Engineer: The target is a bacterial ester cyclase, and the binder is a nanobody, numbered sequentially along its chain.

Target sequence: MAGTLEIKELARKLYEDFWTEHDDAVADEIIAADFVDHHVPPEYPPGPEGLRRWAANTRGGFPDFKIKIHRIIAEAEWLACHIEFGGTHTGDFNGIAPTGQYAGAQAISIFRVSEGQFIESWEFADVPGFLEPLGMVLSPVDG

Starting nanobody: QVQLVESGGGLVQPGRSLRLSCAASGYVSDLALRAWYRQAPGKQRELVASIDGYGDADYADSVKGRFTISRDNGKNTVYLQMNSLKPEDTAVYYCNVDRKKYWGQGTQVTVSS

Predicted starting complex, target first:
């Protein structure tokens, strides 16, 4: 079982090297072939390819997208990461035309690790806070 | 440009202690990760200890309980207190800031009877 130092380094490789510095090859190192990301639509493939496609979609809308780590908590095979992410909305994002606005939000992600690789993840993000700068707000459902 | 200067290495007997210091010149964010790596002859450089911007420290299993990383933001300095040194701790120790971005020149620690 990897120690806390090694497990936390996996999170830093994910957020800093892969997400922020665009080192896409890192995904093959740190993501298991059967990795499941529970917050990503199921049509994305498992493993590193799913992660790369998800990142490409995000970067399409926000080419300067970055992720900042606030805290990493590790215990046994589990990580909990408090992160802050964002970028400038200069491309189309899920049908929203570029607004030129900075959008950012915080999230908590939970990971399970096995044999030095991420095998499973969940994420709980402030999606309304991310979308509000883009002109989107939550409204009550009528009816 | 950030420069990192390590000090405090040397030759010591097993069971003794050393304290390494690393002073940074130039701007480094208080939130950037500070770390110590070491490299023994013929081995790959390995992460020994890290301390994040919130003061949370982590250690390699081989040094837990014996080494302590700490930082002084006012002096822009990070420290490694190395107690109960073993011959296996012999290596060049490198200060690192912001993971792969800024590295010191290294300081030799030799633990020998």
């Amino acid at each position: 079982m990897a120690g806390t130092l090694e497990i936390k380094e996996l999170a830093r490789k994910l957020y800093e090297d892969f997400w922020t510095e665009h080192d896409d090859a890192v995904a093959d190192e740190i993501i298991a072939a059967d990795f499941v990301d529970h917050h990503v639509p199921p049509e994305y493939p498992p493993g590193p390819e799913g992660l790369r496609r998800w990142a490409a979609n995000t970067r399409g809308g926000f080419p300067d997208f970055k992720i900042k780590i606030h805290r990493i908590i590790a215990e046994a095979e589990w990580l909990a990461c408090h992160i802050e992410f964002g970028g400038t909305h200069t491309g189309d994002f899920n049908g929203i035309a570029p607004t030129g606005q900075y959008a950012g939000a915080q999230a908590i992600s939970i990971f399970r690790v096995s044999e030095g690789q991420f095998i499973e993840s969940w994420e709980f993000a402030d999606v309304p806070g991310f979308l509000e700068p883009l002109g989107m707000v939550l409204s009550p459902v009528d009816g | 440009q950030v420069q990192l200067v390590e000090s405090g290495g040397g030759l010591v007997q097993p069971g003794r202690s050393l304290r390494l210091s690393c002073a940074a010149s130039g701007y480094v964010s208080d939130l950037a990760l500070r770390a110590w790596y070491r490299q023994a002859p013929g081995k790959q450089r390995e992460l020994v200890a890290s301390i994040d911007g919130y003061g949370d420290a982590d250690y390699a299993d081989s040094v837990k309980g014996r080494f302590t990383i700490s930082r002084d933001n006012g002096k822009n300095t990070v420290y490694l207190q190395m107690n109960s040194l073993k011959p296996e701790d012999t290596a060049v120790y490198y200060c690192n800031v912001d993971r792969k971005k800024y590295w010191g020149q290294g300081t030799q620690v030799t633990v020998s009877s």

Analyst: All structures and binding outcomes here are computed, and none is confirmed by measurement.

Engineer: True or false: compared with the starting design, D58E in CDR2 changes predicted binding very little.

Analyst: False; predicted binding deteriorates sharply. The binder's Asp58 lies against Leu5 and Lys8 on a target helix and forms a salt bridge with Lys8. With glutamate, no reliable bound pose emerges. The charge is the same, so the extra methylene probably makes the side chain too long for this spot.

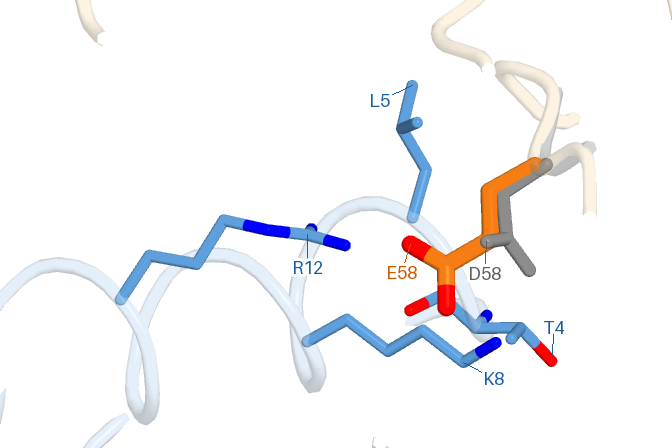
D58E laid onto the earlier pose near target Thr4, Leu5, Lys8 and Arg12, with the old side chain gray, the new one orange and the target's residues blue. Only one of the repeated predictions is pictured each time, with dashes for its possible hydrogen bonds; only those that persist from model to model count as bonds in the text.

Engineer: With D56G in CDR2 and R99A in CDR3, would the binder hold the target more firmly?

Analyst: No, far less firmly, by prediction. Asp56 pairs with the target's Arg71, while Arg99 forms salt bridges with its Glu9, Glu16 and Asp17, rests against Arg12 and hydrogen-bonds to that residue's backbone. Glycine and alanine can supply none of those charge pairs, and the placement becomes uncertain. This step cannot separate the two losses.

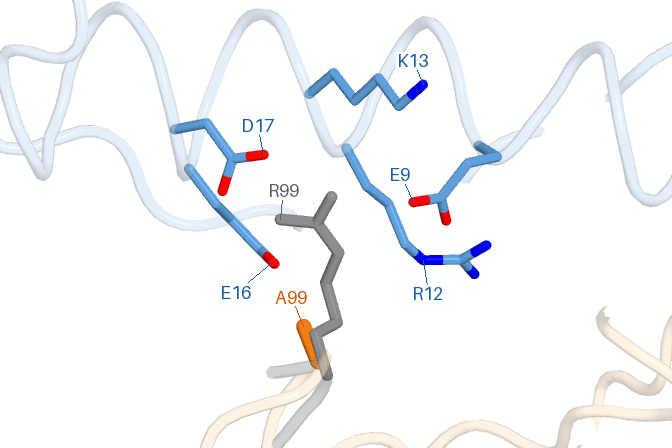
R99A laid onto the earlier pose, with target Glu9, Arg12, Lys13, Glu16 and Asp17.

Engineer: Suppose I say S50V in CDR2 with K100S in CDR3 would impair recognition. True?

Analyst: True, predicted recognition is impaired. Val50 sits against the target's Leu5, which serine only grazes. Ser100 replaces lysine's salt bridge to target Asp17 with hydrogen bonds and touches Glu21. The binder shifts, gaining contacts with the target's His70, Ile69 and Glu9, but Arg99 loses its salt bridge to Glu16. The new contacts apparently don't repay the lost charge pairs.

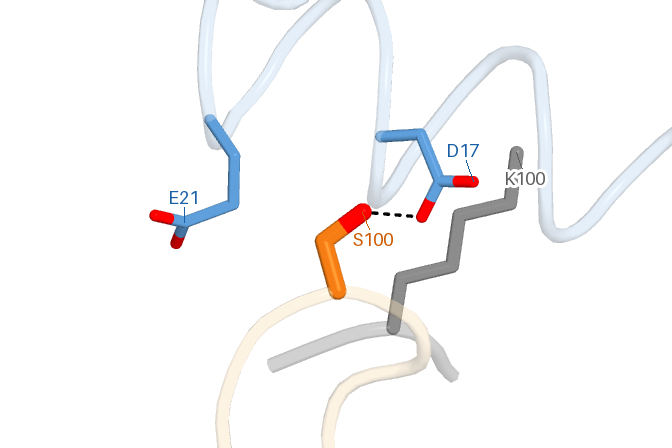
K100S with the old binder laid onto the new pose, beside target Asp17 and Glu21.

Engineer: Would ordering L33D in CDR1 with G55D in CDR2 give me a better binder?

Analyst: No, a much worse one is predicted. Leu33 leans on the target's Arg12, and Gly55 has no consistent contact. The variant has no convincing pose. Aspartate may look like a partner for arginine, but it gives up leucine's nonpolar surface. Replacing glycine could also strain CDR2, so either change may be responsible.

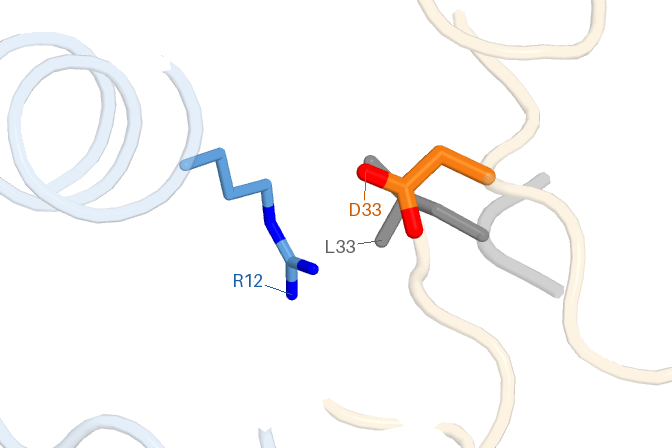
L33D beside target Arg12.

Engineer: Does the binder bind better with L33I alone?

Analyst: No, the prediction is far worse. Leucine's contact with target Arg12 gives way to an uncertain placement. Isoleucine is just as large and hydrophobic but branches nearer the backbone, which suggests that shape matters here.

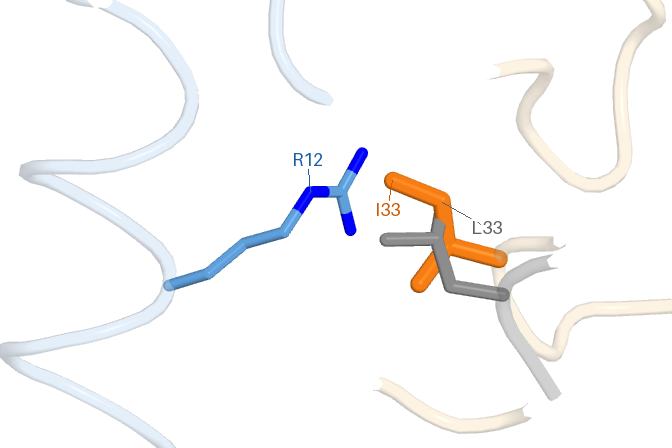
L33I beside target Arg12.

Engineer: Can I order Y54E in CDR2 with R99Y without worrying about losing binding?

Analyst: No, binding is expected to drop steeply. Tyr54 hydrogen-bonds to His70 and lies against His70 and Arg71 on a target strand. Glutamate removes that ring, while tyrosine at 99 takes away the positive charge facing the target's Glu9, Glu16 and Asp17. No dependable pose remains, and both changes are plausible causes.

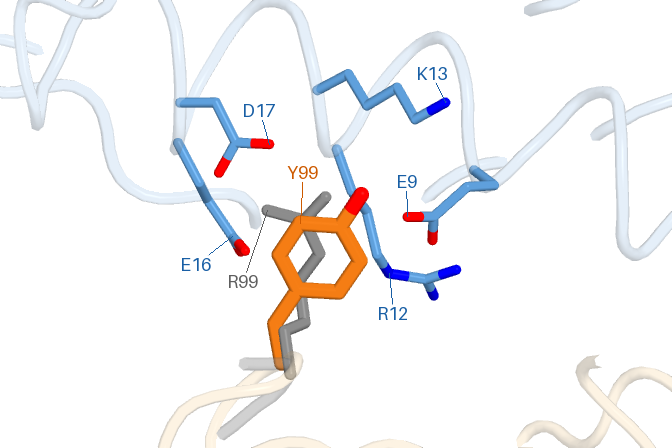
R99Y laid onto the earlier pose, with target Glu9, Arg12, Lys13, Glu16 and Asp17.

Engineer: True or false: D56L with Y59I, both in CDR2, changes predicted binding very little.

Analyst: True. Leu56 gives up aspartate's salt bridge to target Arg71 and only brushes Lys8 and Ile72. Position 59 grazes the target's Leu5 with either side chain. That salt bridge thus seems dispensable, at least in this pairing. With no gain, the starting sequence remains the working design.

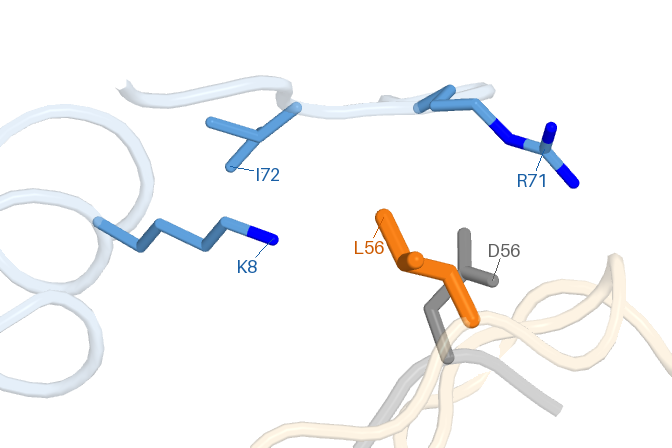
D56L with target Lys8, Arg71 and Ile72.

Engineer: With L31E in CDR1, would the binder hold on more firmly?

Analyst: Yes, more firmly, according to the prediction. Leu31 hardly reaches Lys68 on the target strand, whereas glutamate forms a salt bridge with it. The binder's Tyr54 also gains a hydrogen bond to the backbone of His70. A marginal nonpolar contact becomes a complementary charge pair, which likely explains the gain. L31E enters the working design.

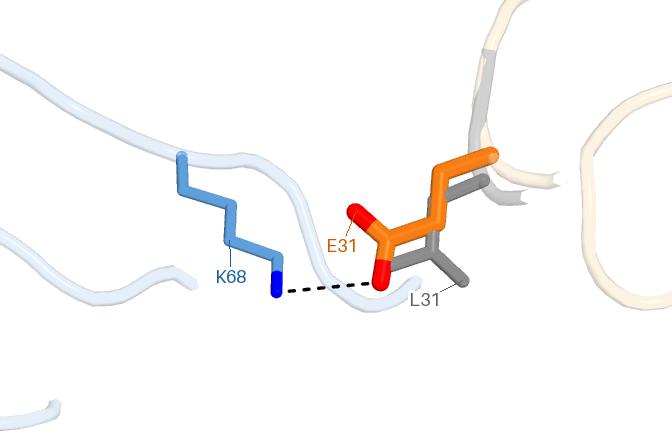
L31E beside target Lys68.

Engineer: My claim is that D52Y in CDR2 with R99K would impair recognition. True?

Analyst: True, and severely in the prediction. Asp52 only skims the target's Arg12, and Arg99 bridges to Glu9, Glu16 and Asp17. After the changes, the binder finds no credible pose. Lysine keeps the charge but lacks arginine's broad guanidinium group, which can engage several acids at once. A bulky tyrosine at 52 could also crowd the interface.

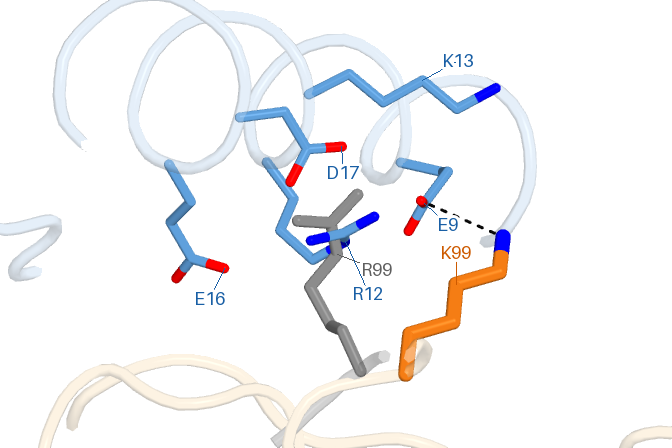
R99K with target Glu9, Arg12, Lys13, Glu16 and Asp17.

Engineer: Would ordering L33E give me a better binder than I have now?

Analyst: No, a far worse one is expected. The leucine resting on target Arg12 is gone, and no trustworthy pose replaces that arrangement. Arginine has a hydrocarbon stem and a flat face as well as a charge, and the binder may be using those surfaces. A nearby positive residue doesn't automatically call for an acid.

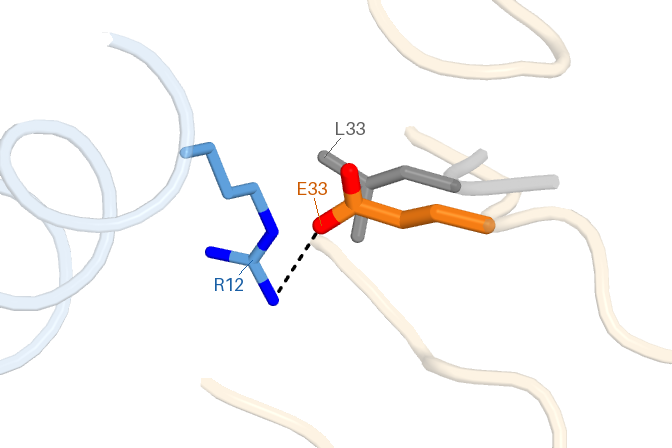
L33E beside target Arg12.

Engineer: Does the binder bind better with Y59A?

Analyst: No, predicted binding is about the same. Tyrosine and alanine both make only glancing contact with the target's Leu5, so the ring seems to add little. The working design keeps Tyr59.

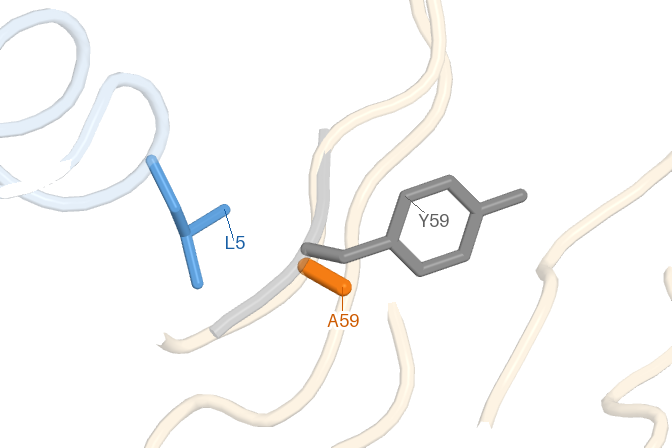
Y59A near target Leu5.

Engineer: Can I order D56P with D58E without risking binding?

Analyst: No, predicted binding falls a long way. The original aspartates pair with the target's Arg71 and Lys8, respectively, and the variant cannot be placed with confidence. Proline may distort CDR2, but D58E was already damaging alone and could be enough to explain this.

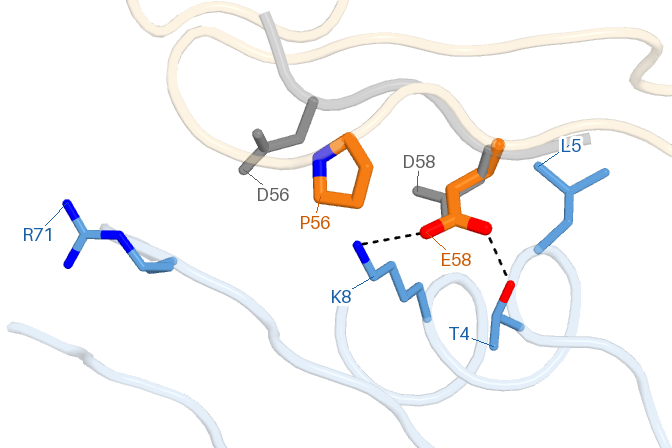
D58E and D56P with target Thr4, Leu5, Lys8 and Arg71.

Engineer: True or false: compared with the working design, S50I with D58R changes predicted binding very little.

Analyst: False; predicted binding deteriorates greatly. Ile50, like serine, only grazes the target's Leu5. Arg58 loses the salt bridge to Lys8 and just skims Leu5 and Glu6. The binder moves: Glu31 leaves target Lys68 for Arg12, framework Leu47 comes off Leu5, and Tyr54 loses its hydrogen bond to the His70 backbone. A long, positive side chain facing Lys8 is a plausible cause, though it isn't isolated.

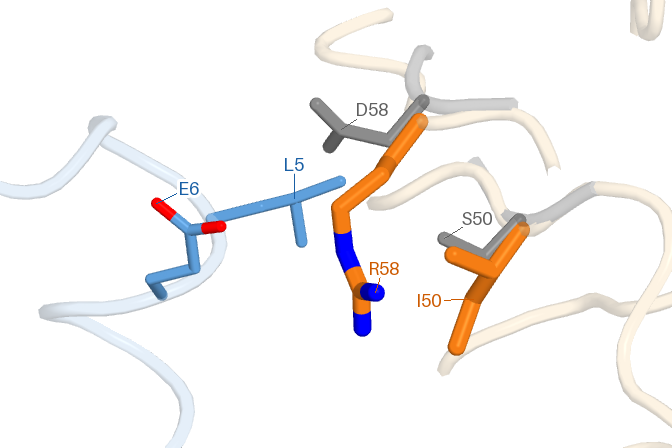
D58R and S50I with the old binder laid onto the new pose, near target Leu5 and Glu6.

Engineer: With L33V and S50L, would the binder grip the target more firmly?

Analyst: No, the modelled grip is weaker. The shorter Val33 scarcely reaches target Arg12, while Leu50 now lies against Arg12, where serine only brushed Leu5. Leu50 may partly fill in for the missing leucine at 33, but the pair falls short of the original arrangement.

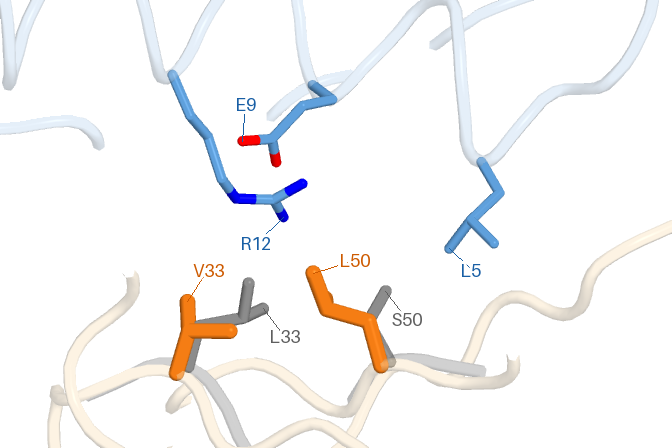
S50L and L33V with target Leu5, Glu9 and Arg12.

Engineer: Say L33N would impair recognition of the target. True?

Analyst: True, predicted recognition is badly impaired. Asparagine branches at the same point as leucine but is polar, and the contact with target Arg12 gives way to an unresolved pose. Taken with the other replacements, this suggests position 33 needs both leucine's shape and its nonpolar character.

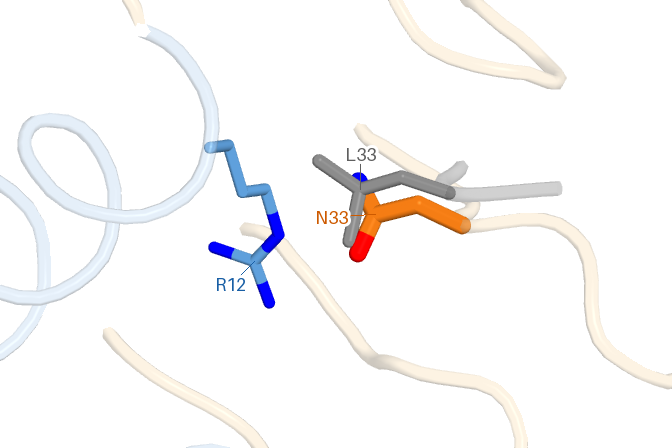
L33N beside target Arg12.

Engineer: Would ordering Y54R with D56N get me a better binder?

Analyst: No, the prediction is for a much worse one. Tyr54 lies along the target's His70 and Arg71, and Asp56 pairs with Arg71. The changes add a positive charge and remove a negative one beside that arginine, and no clear pose survives. Repulsion is a reasonable inference, since losing Asp56's charge was tolerated in the variant with leucine there.

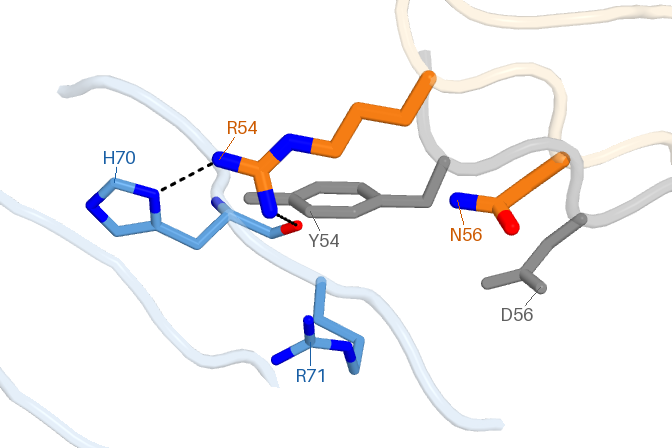
Y54R and D56N with target His70 and Arg71.

Engineer: Does the binder bind better with V28I in CDR1 and Y54N?

Analyst: Yes, better in the prediction. Position 28 has no lasting target contact before or after. Asn54 keeps the hydrogen bond to the His70 backbone and the contact with Arg71, but no longer lies against His70. The aromatic ring is evidently not required, although the contacts don't explain the gain and neither change can take sole credit. Both join the working design.

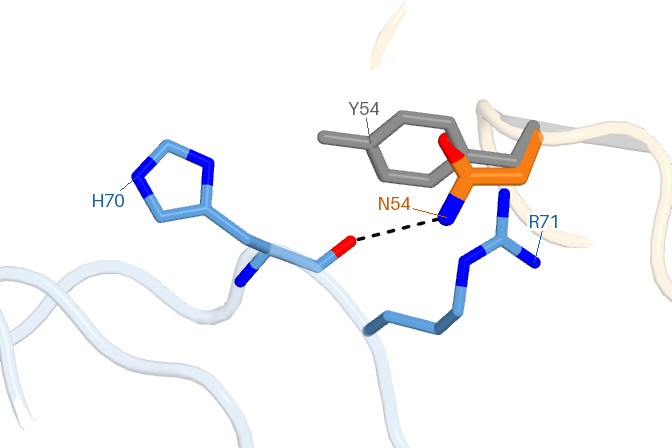
Y54N with target His70 and Arg71.

Engineer: Can I order A32S with R34Y, both in CDR1, without worrying about losing binding?

Analyst: Yes, predicted binding improves. Neither position touches the target consistently, before or after, so contacts offer no explanation. They flank the binder's Leu33 and might help position it, but that is conjecture. Both changes are kept.

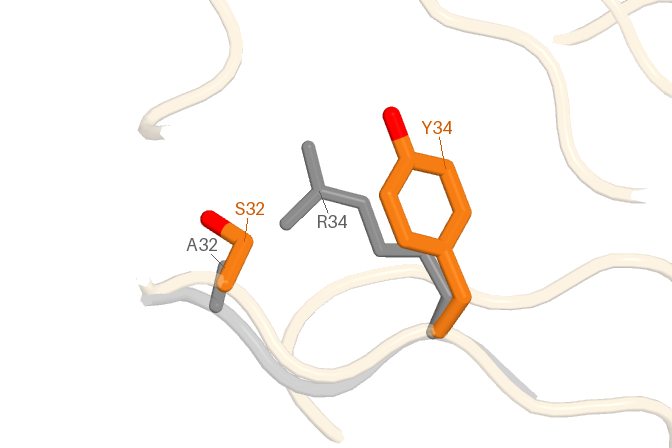
A32S and R34Y, with no target residue close enough to be drawn.

Engineer: Which design comes out best overall?

Analyst: The one carrying V28I, L31E, A32S, R34Y and Y54N. It is predicted to bind far better than the start, with moderate confidence in the modelled interface.

Final sequence: QVQLVESGGGLVQPGRSLRLSCAASGYISDESLYAWYRQAPGKQRELVASIDGNGDADYADSVKGRFTISRDNGKNTVYLQMNSLKPEDTAVYYCNVDRKKYWGQGTQVTVSS

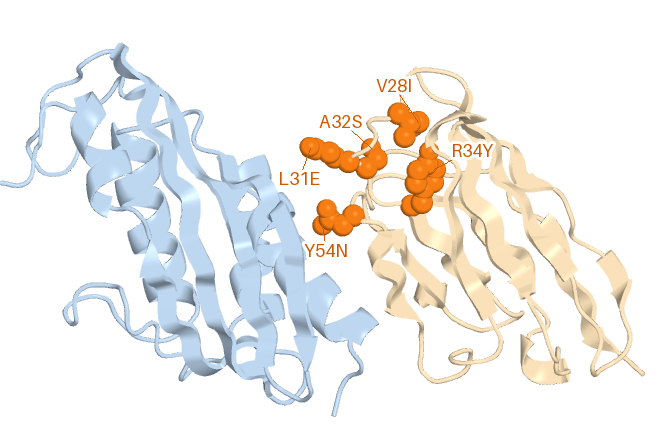
The whole final complex, with the target pale blue, the binder pale orange and the side chains that differ from the start as orange spheres.

Engineer: So what does this target want from a binder?

Analyst: The predictions favor matched charges and closely fitting shapes. On the target's helical surface, that means a short acid, binder Asp58, pairing with Lys8, touching Leu5 and, in the final design, hydrogen-bonding to Thr4. Framework Leu47 also covers Leu5, and Leu33 rests on Arg12. Arg99 meets the acidic Glu9, Glu16 and Asp17 and lies against Arg12 and Lys13. Every variant replacing it fares far worse, though each carries another change too.

On the strand side, the predictions favor binder Glu31 opposite Lys68, and a neutral residue at 54, such as asparagine, that hydrogen-bonds to the His70 backbone and touches Arg71. Asp56 pairs with Arg71 but appears less essential, and position 59 tolerates smaller side chains.

They argue against lengthening Asp58 or reversing its charge, and against polar or beta-branched replacements for Leu33. With less certainty, because these came in pairs, they also discourage charged residues at 54, larger hydrophobic residues at 50, and giving up Arg99 or Lys100.